# Shaping a minibinder against a blue copper protein

A phenylalanine sits in a loop just beyond a glutamate-rich helix, offering its aromatic ring to a binder. It belongs to our target, a bacterial blue (type 1) copper domain-containing protein, and the design facing it is a 76-residue minibinder. All structures and outcomes here come from computation rather than experiment.

Target sequence: MAHAHGDAHGKPAGPVVKEQKPWGIAAEPRQARRTIEILMTDDMKLSPNHLDVREGETLRLRAINKGKVMHEIVIGTSAELAEHAEMMKKFPNMEHEEPYMAHVPPGKQGDIVWTFNRPGDFEFACLIAGHFEAGMRGTIRVTPRA

Starting binder: SEEREARRRERLETLAFLERYFGRKFRGALRGFPEQAAEGGATPELIRQFRENFRRTLRLYVRLVLQVLRQMRADQ

Predicted structure:
Amino acid sequence: MAHAHGDAHGKPAGPVVKEQKPWGIAAEPRQARRTIEILMTDDMKLSPNHLDVREGETLRLRAINKGKVMHEIVIGTSAELAEHAEMMKKFPNMEHEEPYMAHVPPGKQGDIVWTFNRPGDFEFACLIAGHFEAGMRGTIRVTPRA
Amino acid sequence: SEEREARRRERLETLAFLERYFGRKFRGALRGFPEQAAEGGATPELIRQFRENFRRTLRLYVRLVLQVLRQMRADQ
């Protein structure tokens, strides 16, 4: 798959679901005002691994897989990512696509277009078994609007 | 046997985990929908998306529960 799901482009009334999450809500690609490229490498690193965001910002997070194995970006709270990682271990063949995630095959890229309309501290991570445990994660700080 | 009992305990723990995981997702959807409706109105499109997402999530939950129940039957 050349592009991750989460923010699939060109889809009519497709599976993109806008549901308010504690870490924000899915947005249309045209709403993104800046793009952050996140490089993913087979040493289980995400670069950058910290994002500073203003409450109300809509970002395009572009996950770029520079490695030879599958990687992903999933946004959430620390607790929800840990639970999701446990789901992946218990059900490794589960198909699970959400607008806040991108599954990125080797050498490809994928986008998450997301509005961070809730202030707080959140995370993003690769939840593939072994990768998450190796620390393939980053942090997101959403600063309240002044 | 001890092995059979350990597998059964693991299955029950998995069912309990599924209940917590999907319970959080359902409660989150029910909390988030009124927030979205208050911000942009309860339009037909918002209602349709909520119904579809809830149904999709419920279908996944049931599928995983049935998978575990099948494993428990096979463990006997």
């Amino acid at each position: 798959m050349a592009h991750a799901h989460g923010d699939a482009h060109g889809k009519p009334a497709g599976p993109v679901v806008k549901e308010q999450k504690p870490w924000g809500i899915a947005a249309e690609p045209r709403q993104a005002r800046r793009t952050i490229e996140i490089l993913m490498t087979d040493d289980m690193k995400l670069s950058p691994n910290h994002l500073d965001v203003r409450e109300g910002e809509t970002l395009r997070l572009r996950a770029i897989n520079k490695g030879k194995v599958m990687h992903e970006i999933v946004i959430g709270t620390s607790a929800e990512l840990a639970e999701h990682a446990e789901m992946m271990k218990k059900f490794p063949n589960m198909e699970h696509e959400e607008p806040y995630m991108a599954h990125v095959p080797p050498g490809k890229q994928g986008d998450i277009v997301w509005t961070f309309n809730r202030p707080g501290d959140f995370e993003f991570a690769c939840l593939i078994a072994g990768h998450f445990e190796a620390g393939m994660r980053g942090t997101i700080r959403v600063t309240p609007r002044a | 046997s001890e092995e059979r009992e350990a597998r059964r305990r693991e299955r029950l723990e998995t069912l309990a985990f599924l209940e917590r995981y999907f319970g959080r997702k359902f409660r989150g959807a029910l909390r988030g929908f009124p927030e979205q409706a208050a911000e942009g109105g309860a339009t037909p499109e918002l209602i349709r998306q909520f119904r579809e997402n809830f149904r999709r999530t419920l279908r996944l939950y049931v599928r995983l529960v049935l998978q575990v129940l099948r494993q428990m039957r096979a463990d006997q």

At the outset, binder Thr14, Leu18, Leu64, Gln67 and Val68 surround that ring, target Phe91. Binder Phe17, Leu18, Tyr21 and Phe22 cover target Met87, while binder Glu35 and Glu39 pair with target Arg118. Each trial makes swaps in the incumbent, the best design so far, and is judged against it.

## Trial 1

Q: Do Gly28Ile and Asn53Arg undermine what the incumbent already does well?

A: No, they are predicted to build on it. In the binder's first helix, Gly28 only grazes the target, whereas Ile28 rests against target Lys21, Pro22 and Trp23. In the second helix, Arg53 replaces a hydrogen bond to target Glu19 with salt bridges to Glu19 and Glu98. Added nonpolar contact and matched charges could both help, and both swaps carry forward.

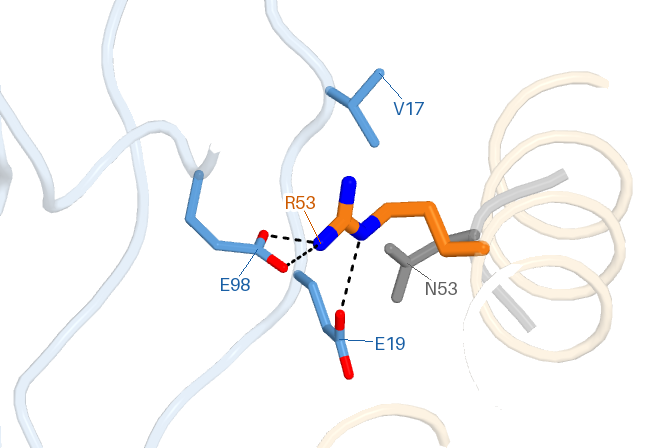
Asn53Arg beside target Val17, Glu19 and Glu98, with the old side chain gray, the new one orange and target residues blue. The close-ups each come from a single predicted structure, whose polar contacts are dashed; the text counts only contacts that most of the models share.

## Trial 2

Q: What happens to affinity when Phe22Leu, Glu35Tyr and Glu39Asn are introduced?

A: Predicted affinity falls, so the incumbent stays. Binder Leu22 fails to reach target Met87 as the phenylalanine does. Removing the binder's glutamates breaks their salt bridges to target Arg118, and Tyr35's new contact with target Gln20 apparently cannot compensate.

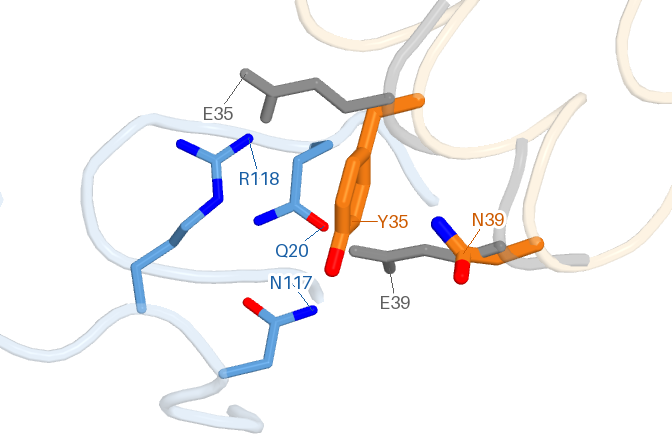
Glu35Tyr and Glu39Asn with target Gln20, Asn117 and Arg118.

## Trial 3

Q: Suppose we are deciding whether to order the Phe17Ala and Arg51Ile variant. Should it bind better or worse?

A: Worse; modelled binding drops, and we pass. Binder Phe17 lies across target Glu83, Glu86, Met87 and Lys90, while alanine just brushes Met87. Binder position 51 makes no lasting contact either way. Binder Phe22 also loses target Met87, and Glu39 loses target Arg118, so the cost may extend beyond the missing ring.

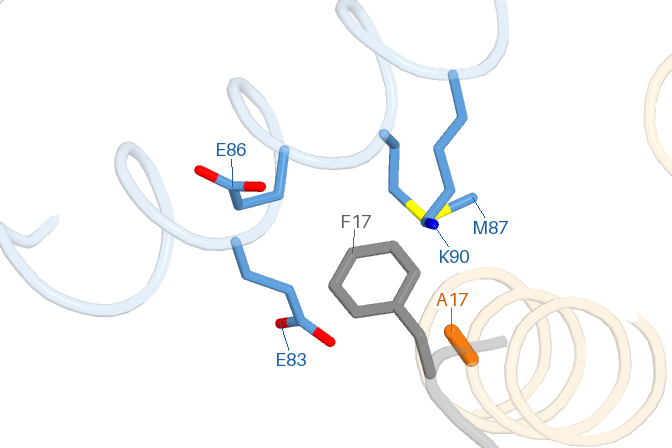
Phe17Ala with target Glu83, Glu86, Met87 and Lys90.

## Trial 4

Q: Should Ala6Glu with Leu18Ile be considered a gain-of-binding variant?

A: No, the prediction is about neutral, and the incumbent stays. Binder position 6 stays off the interface. Binder Ile18, as large and nonpolar as leucine, touches the same target residues, Met87 and Phe91.

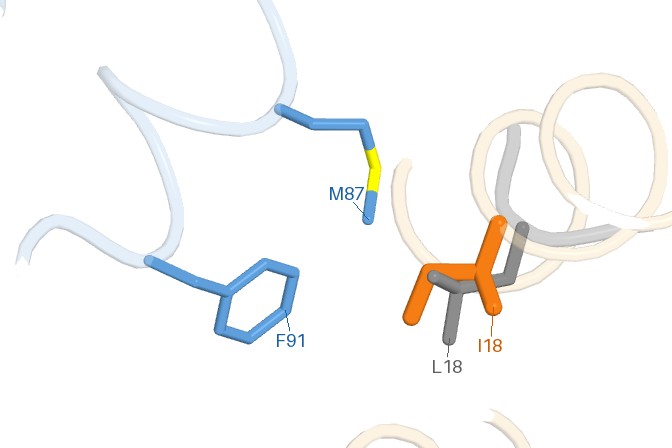
Leu18Ile with target Met87 and Phe91.

## Trial 5

Q: Do Arg31Tyr and Leu60Asn cost us anything in binding?

A: Yes, much predicted binding is lost, and neither swap is kept. Binder Leu60 lies against target Met94, but the polar Asn60 hydrogen-bonds to target Glu95 instead, and the binder docks differently. Binder position 31 has no stable contact before or after, making the lost leucine the likelier cause.

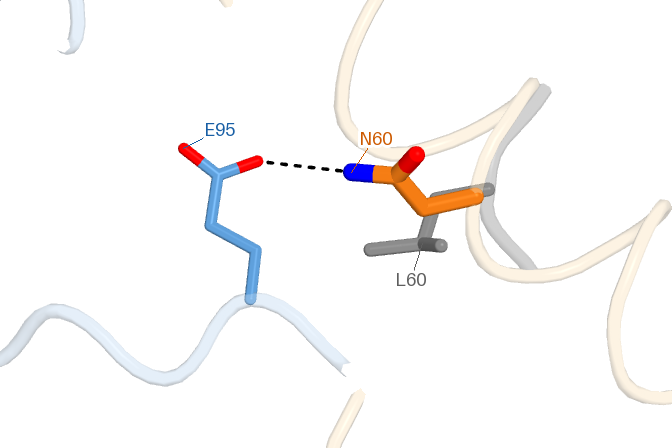
Leu60Asn near target Glu95, with the old binder overlaid on the new arrangement.

## Trial 6

Q: What do Phe17Ala and Arg31Tyr do to the strength of the complex?

A: They strengthen it in the model, and both join the incumbent. Binder Ala17 now touches target Glu86 and Lys90, though Tyr31 finds no firm partner. Binder Thr14 gains contact with target Lys90, Arg24 with target Ala79, and Lys25 forms a salt bridge to target Glu98. The helix may be settling differently. Each swap has already appeared in a losing pair, so context evidently matters.

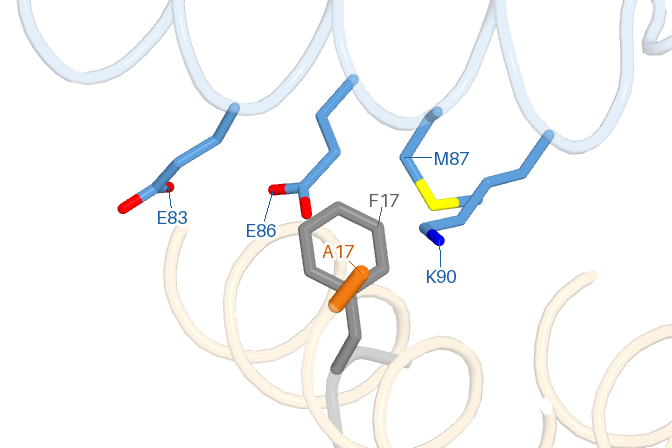
Phe17Ala alongside target Glu83, Glu86, Met87 and Lys90.

## Trial 7

Q: Do Ala17Arg, Phe22Leu and Ile28Val undermine the incumbent?

A: Yes, severely in the prediction, so they are dropped. The binder can no longer be placed reliably, leaving only old contacts to reason from. Binder Arg17 would put positive charge beside target Lys90, while the smaller Leu22 and Val28 could loosen the hold on target Met87 and the Lys21 to Trp23 loop.

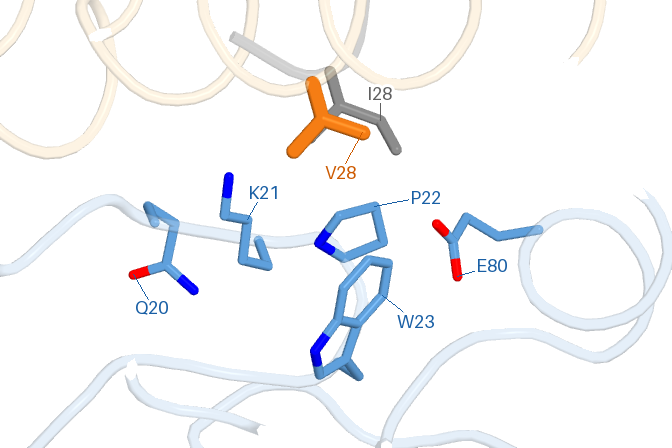
Ile28Val overlaid on the earlier complex, near target Lys21, Pro22 and Trp23.

## Trial 8

Q: What happens to affinity with Arg20His and Gln36Arg?

A: Computed affinity falls sharply, with no trustworthy docking, and the incumbent stands. Binder Arg20 makes a salt bridge to target Glu86 that mostly neutral histidine is unlikely to keep. Binder Gln36 hydrogen-bonds to the target backbone at Lys18 and Gln20, a fit that longer arginine may disturb.

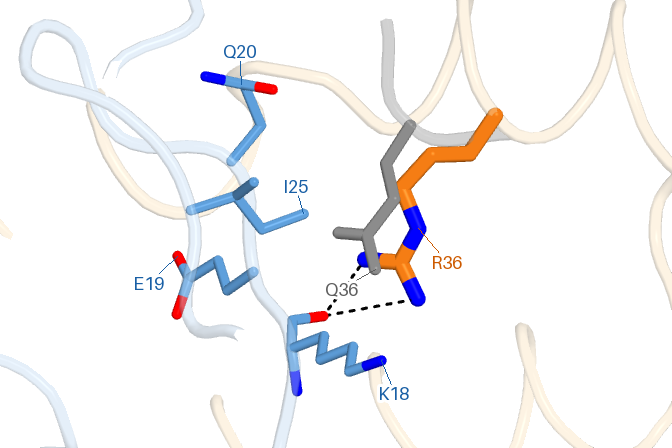
Gln36Arg with target Lys18, Glu19, Gln20 and Ile25.

## Trial 9

Q: If we order the Leu18Ile and Arg51Ile variant, should we expect better or worse binding?

A: Better; predicted binding improves, and both swaps carry forward. Binder Ile18 meets target Met87 and Phe91 just as leucine does, and binder position 51 remains off the interface. The contacts do not explain this gain.

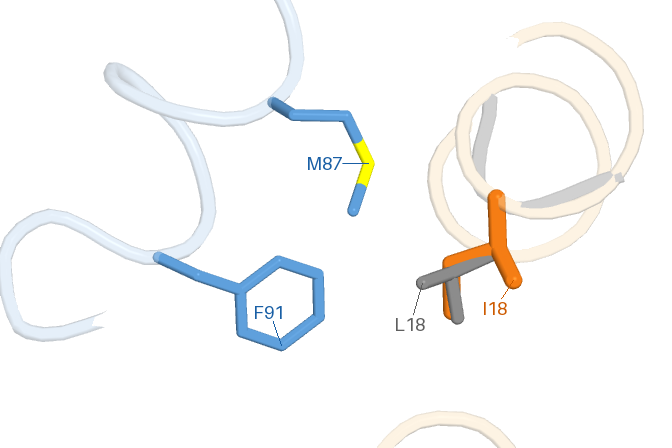
Leu18Ile beside target Met87 and Phe91.

## Trial 10

Q: Do Glu19Tyr, Lys25Leu and Pro34Arg make a gain-of-binding variant?

A: Yes, it is predicted to gain binding and becomes the incumbent. None of the new side chains holds the target, and binder Leu25 even gives up a salt bridge to target Glu98. However, binder Tyr21 gains contact with target Glu83 and a hydrogen bond to His84, while binder Tyr31 reaches target Lys21. The benefit may be indirect, perhaps because replacing proline relaxes the first helix.

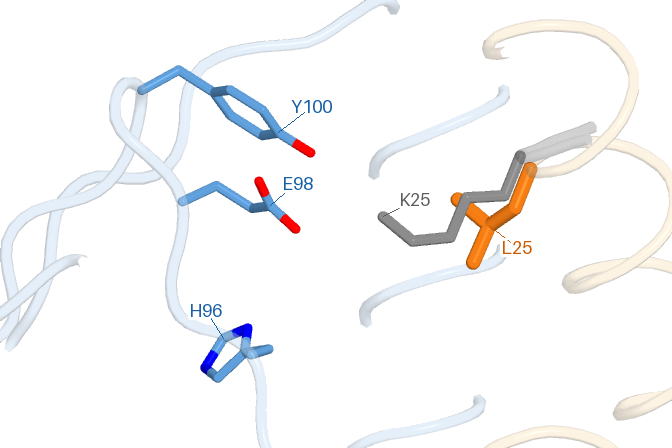
Lys25Leu with target His96, Glu98 and Tyr100.

## Trial 11

Q: Do Ala17Asp and Gln49Asp cost us any binding?

A: Yes, the computed loss is large, and both are discarded. Binder Asp17 gains a salt bridge to target Lys90, but brings negative charge near target Glu86. Binder Asp49 keeps glutamine's contact with target Val17, yet loses Glu19 and the hydrogen bond to the Lys18 backbone. Repulsion from these acidic surroundings may outweigh the new bridge.

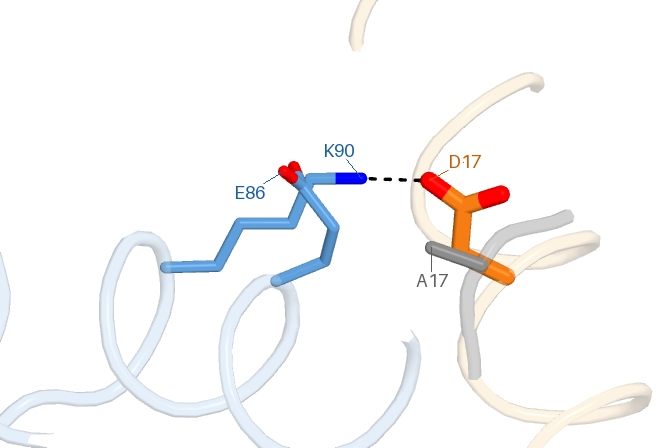
Ala17Asp with target Glu86 and Lys90.

## Trial 12

Q: What do the reversions Ile18Leu and Tyr31Arg do to the complex?

A: They are predicted to weaken it, so the incumbent stays. Binder position 18 keeps its partners. Binder Tyr31 by now leans on target Lys21 and Pro22 and hydrogen-bonds to Arg118, all of which arginine forfeits. A neutral ring plausibly suits these positive neighbours better.

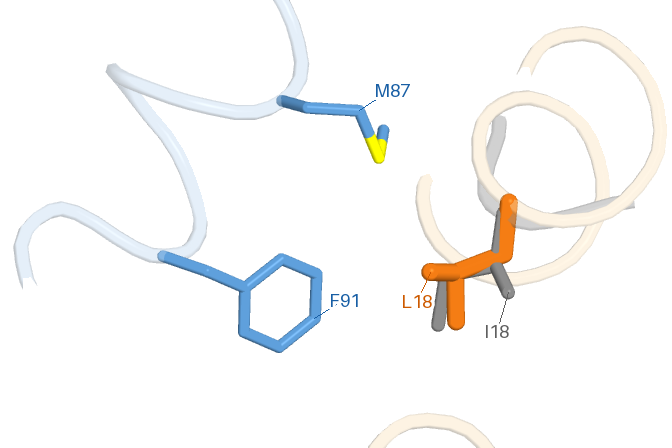
Ile18Leu with target Met87 and Phe91.

## Trial 13

Q: Do Tyr21Leu, Arg24Val and Gln36Arg undermine the incumbent?

A: Yes, the model says they do, and none is kept. Binder Leu21 retains contact with target Glu83, His84 and Met87, but has no hydroxyl to bond with His84. Binder Val24 touches only target Glu80, surrendering Ala79 and the Glu83 salt bridge. Binder Arg36 keeps the backbone bond to target Lys18 but loses that to Gln20. Each swap removes a polar link, so the blame may be shared.

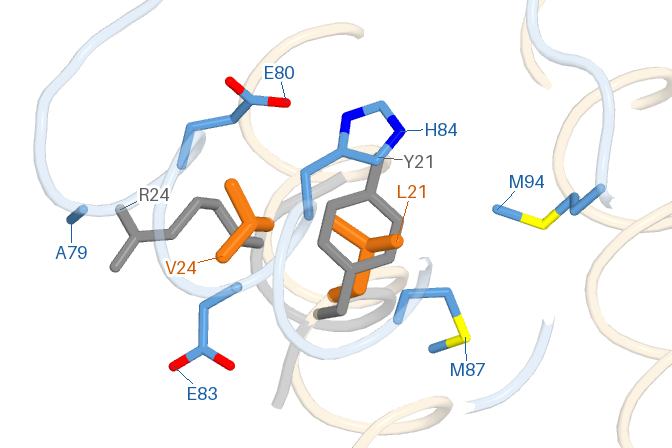
Tyr21Leu and Arg24Val with target Ala79, Glu80, Glu83, His84 and Met87.

## Trial 14

Q: What happens to affinity when Ile18Gln, Glu35Gln and Gln49Arg go in?

A: Predicted affinity holds roughly steady, leaving the incumbent in place. Binder Gln18 still touches target Met87 and Phe91, and binder Gln35 trades the salt bridge to target Arg118 for a hydrogen bond. Binder Arg49 loses target Glu19 but keeps Val17 and the Lys18 backbone bond. Preserving most partners probably cushions these swaps.

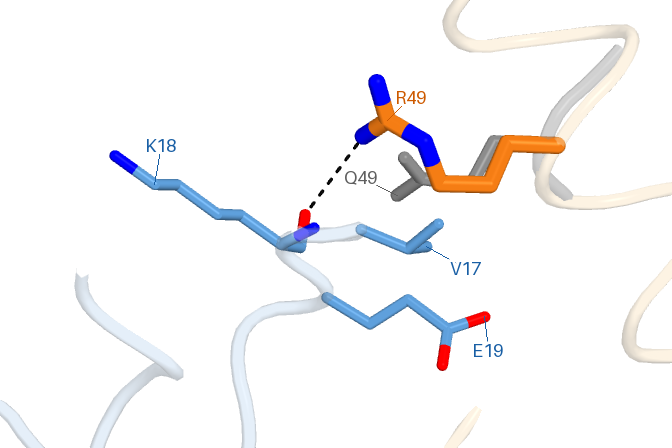
Gln49Arg with target Val17, Lys18 and Glu19.

## Trial 15

Q: Would an order for the Glu52Asp, Arg53Ile and Arg56His variant buy better or worse binding?

A: Far worse by prediction, with no dependable placement of the binder, so we pass. Binder Ile53 cannot reproduce arginine's salt bridges to target Glu19 and Glu98. Binder Arg56 only skims target Glu97 and Glu98, and Glu52 has no regular partner. Stripping positive charge from opposite this acidic patch is a likely cause.

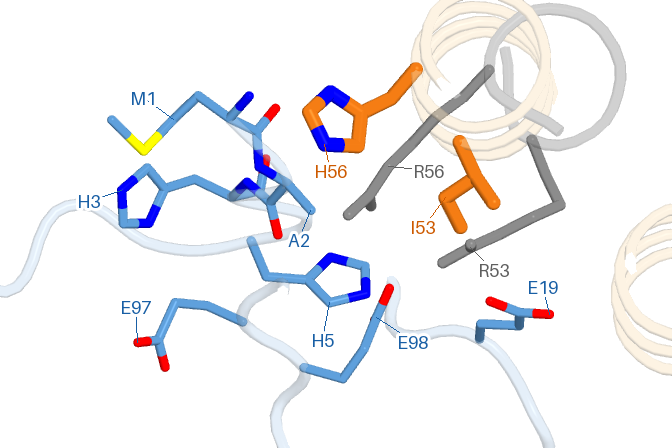
Arg53Ile and Arg56His with target Glu19, Glu97 and Glu98.

## Trial 16

Q: Is Tyr21Leu with Tyr31Arg a gain-of-binding variant?

A: No, it is predicted to lose binding heavily and is set aside. No convincing complex emerges. The swaps remove the binder's hydroxyl-bearing rings from beside target His84 and Arg118. Each appears in a milder loss in trial 12 or 13, suggesting that their costs accumulate.

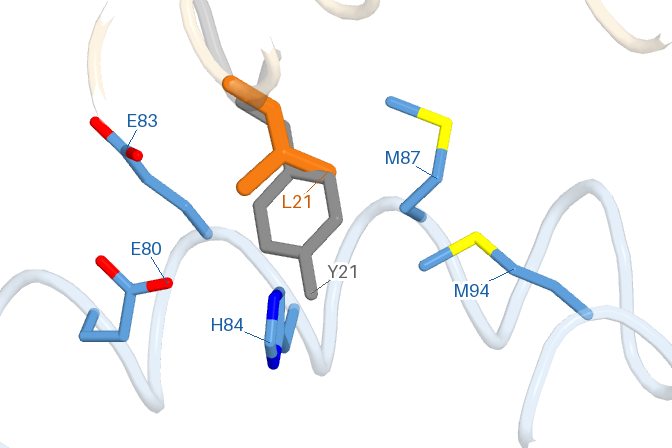
Tyr21Leu with target Glu80, Glu83, His84, Met87 and Met94.

## What this target wants

The best design comes from trial 10 and is predicted to bind far better than the start, with a confidently modelled interface. It carries Phe17Ala, Leu18Ile, Glu19Tyr, Lys25Leu, Gly28Ile, Arg31Tyr, Pro34Arg, Arg51Ile and Asn53Arg.

Final binder: SEEREARRRERLETLAAIYRYFGRLFRIALYGFREQAAEGGATPELIRQFIERFRRTLRLYVRLVLQVLRQMRADQ

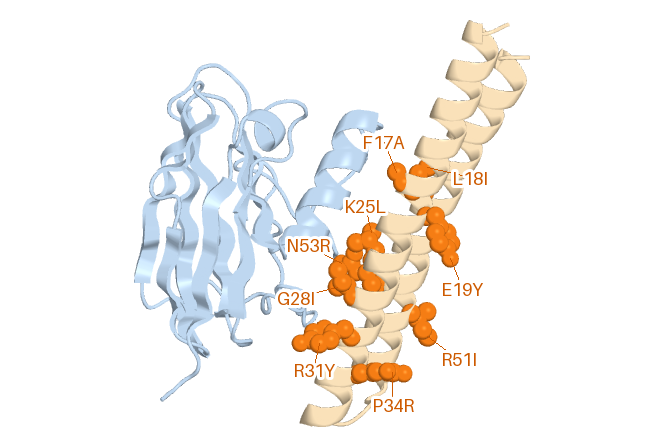
The final complex, with the target pale blue, the binder pale orange and side chains that differ from the start as orange spheres.

Because swaps always come in groups, individual preferences remain inferences. The predictions favor largely nonpolar cover for target Met87, Phe91 and Met94, supplied by binder Ile18, Phe22, Leu60, Leu64 and Val68, although position 18 also tolerates glutamine. Binder Ile28 adds nonpolar contact with target Pro22 and Trp23. Tyrosines at binder positions 21 and 31 combine ring contact with hydrogen bonds to target His84 and Arg118.

Around these, the predictions favor matched charges: binder Arg24 facing target Glu83, Arg53 facing target Glu19 and Glu98, and binder Glu35 and Glu39 facing target Arg118, with glutamine tolerated at 35. Binder Gln36 and Gln49 suit the target backbone around Lys18, and alanine serves at binder position 17 alongside Tyr31.

They disfavor combinations that put either charge at binder position 17, leucine at 21 or 22, arginine at 36, aspartate at 49 or asparagine at 60, or that strip away the arginines facing the target's glutamates.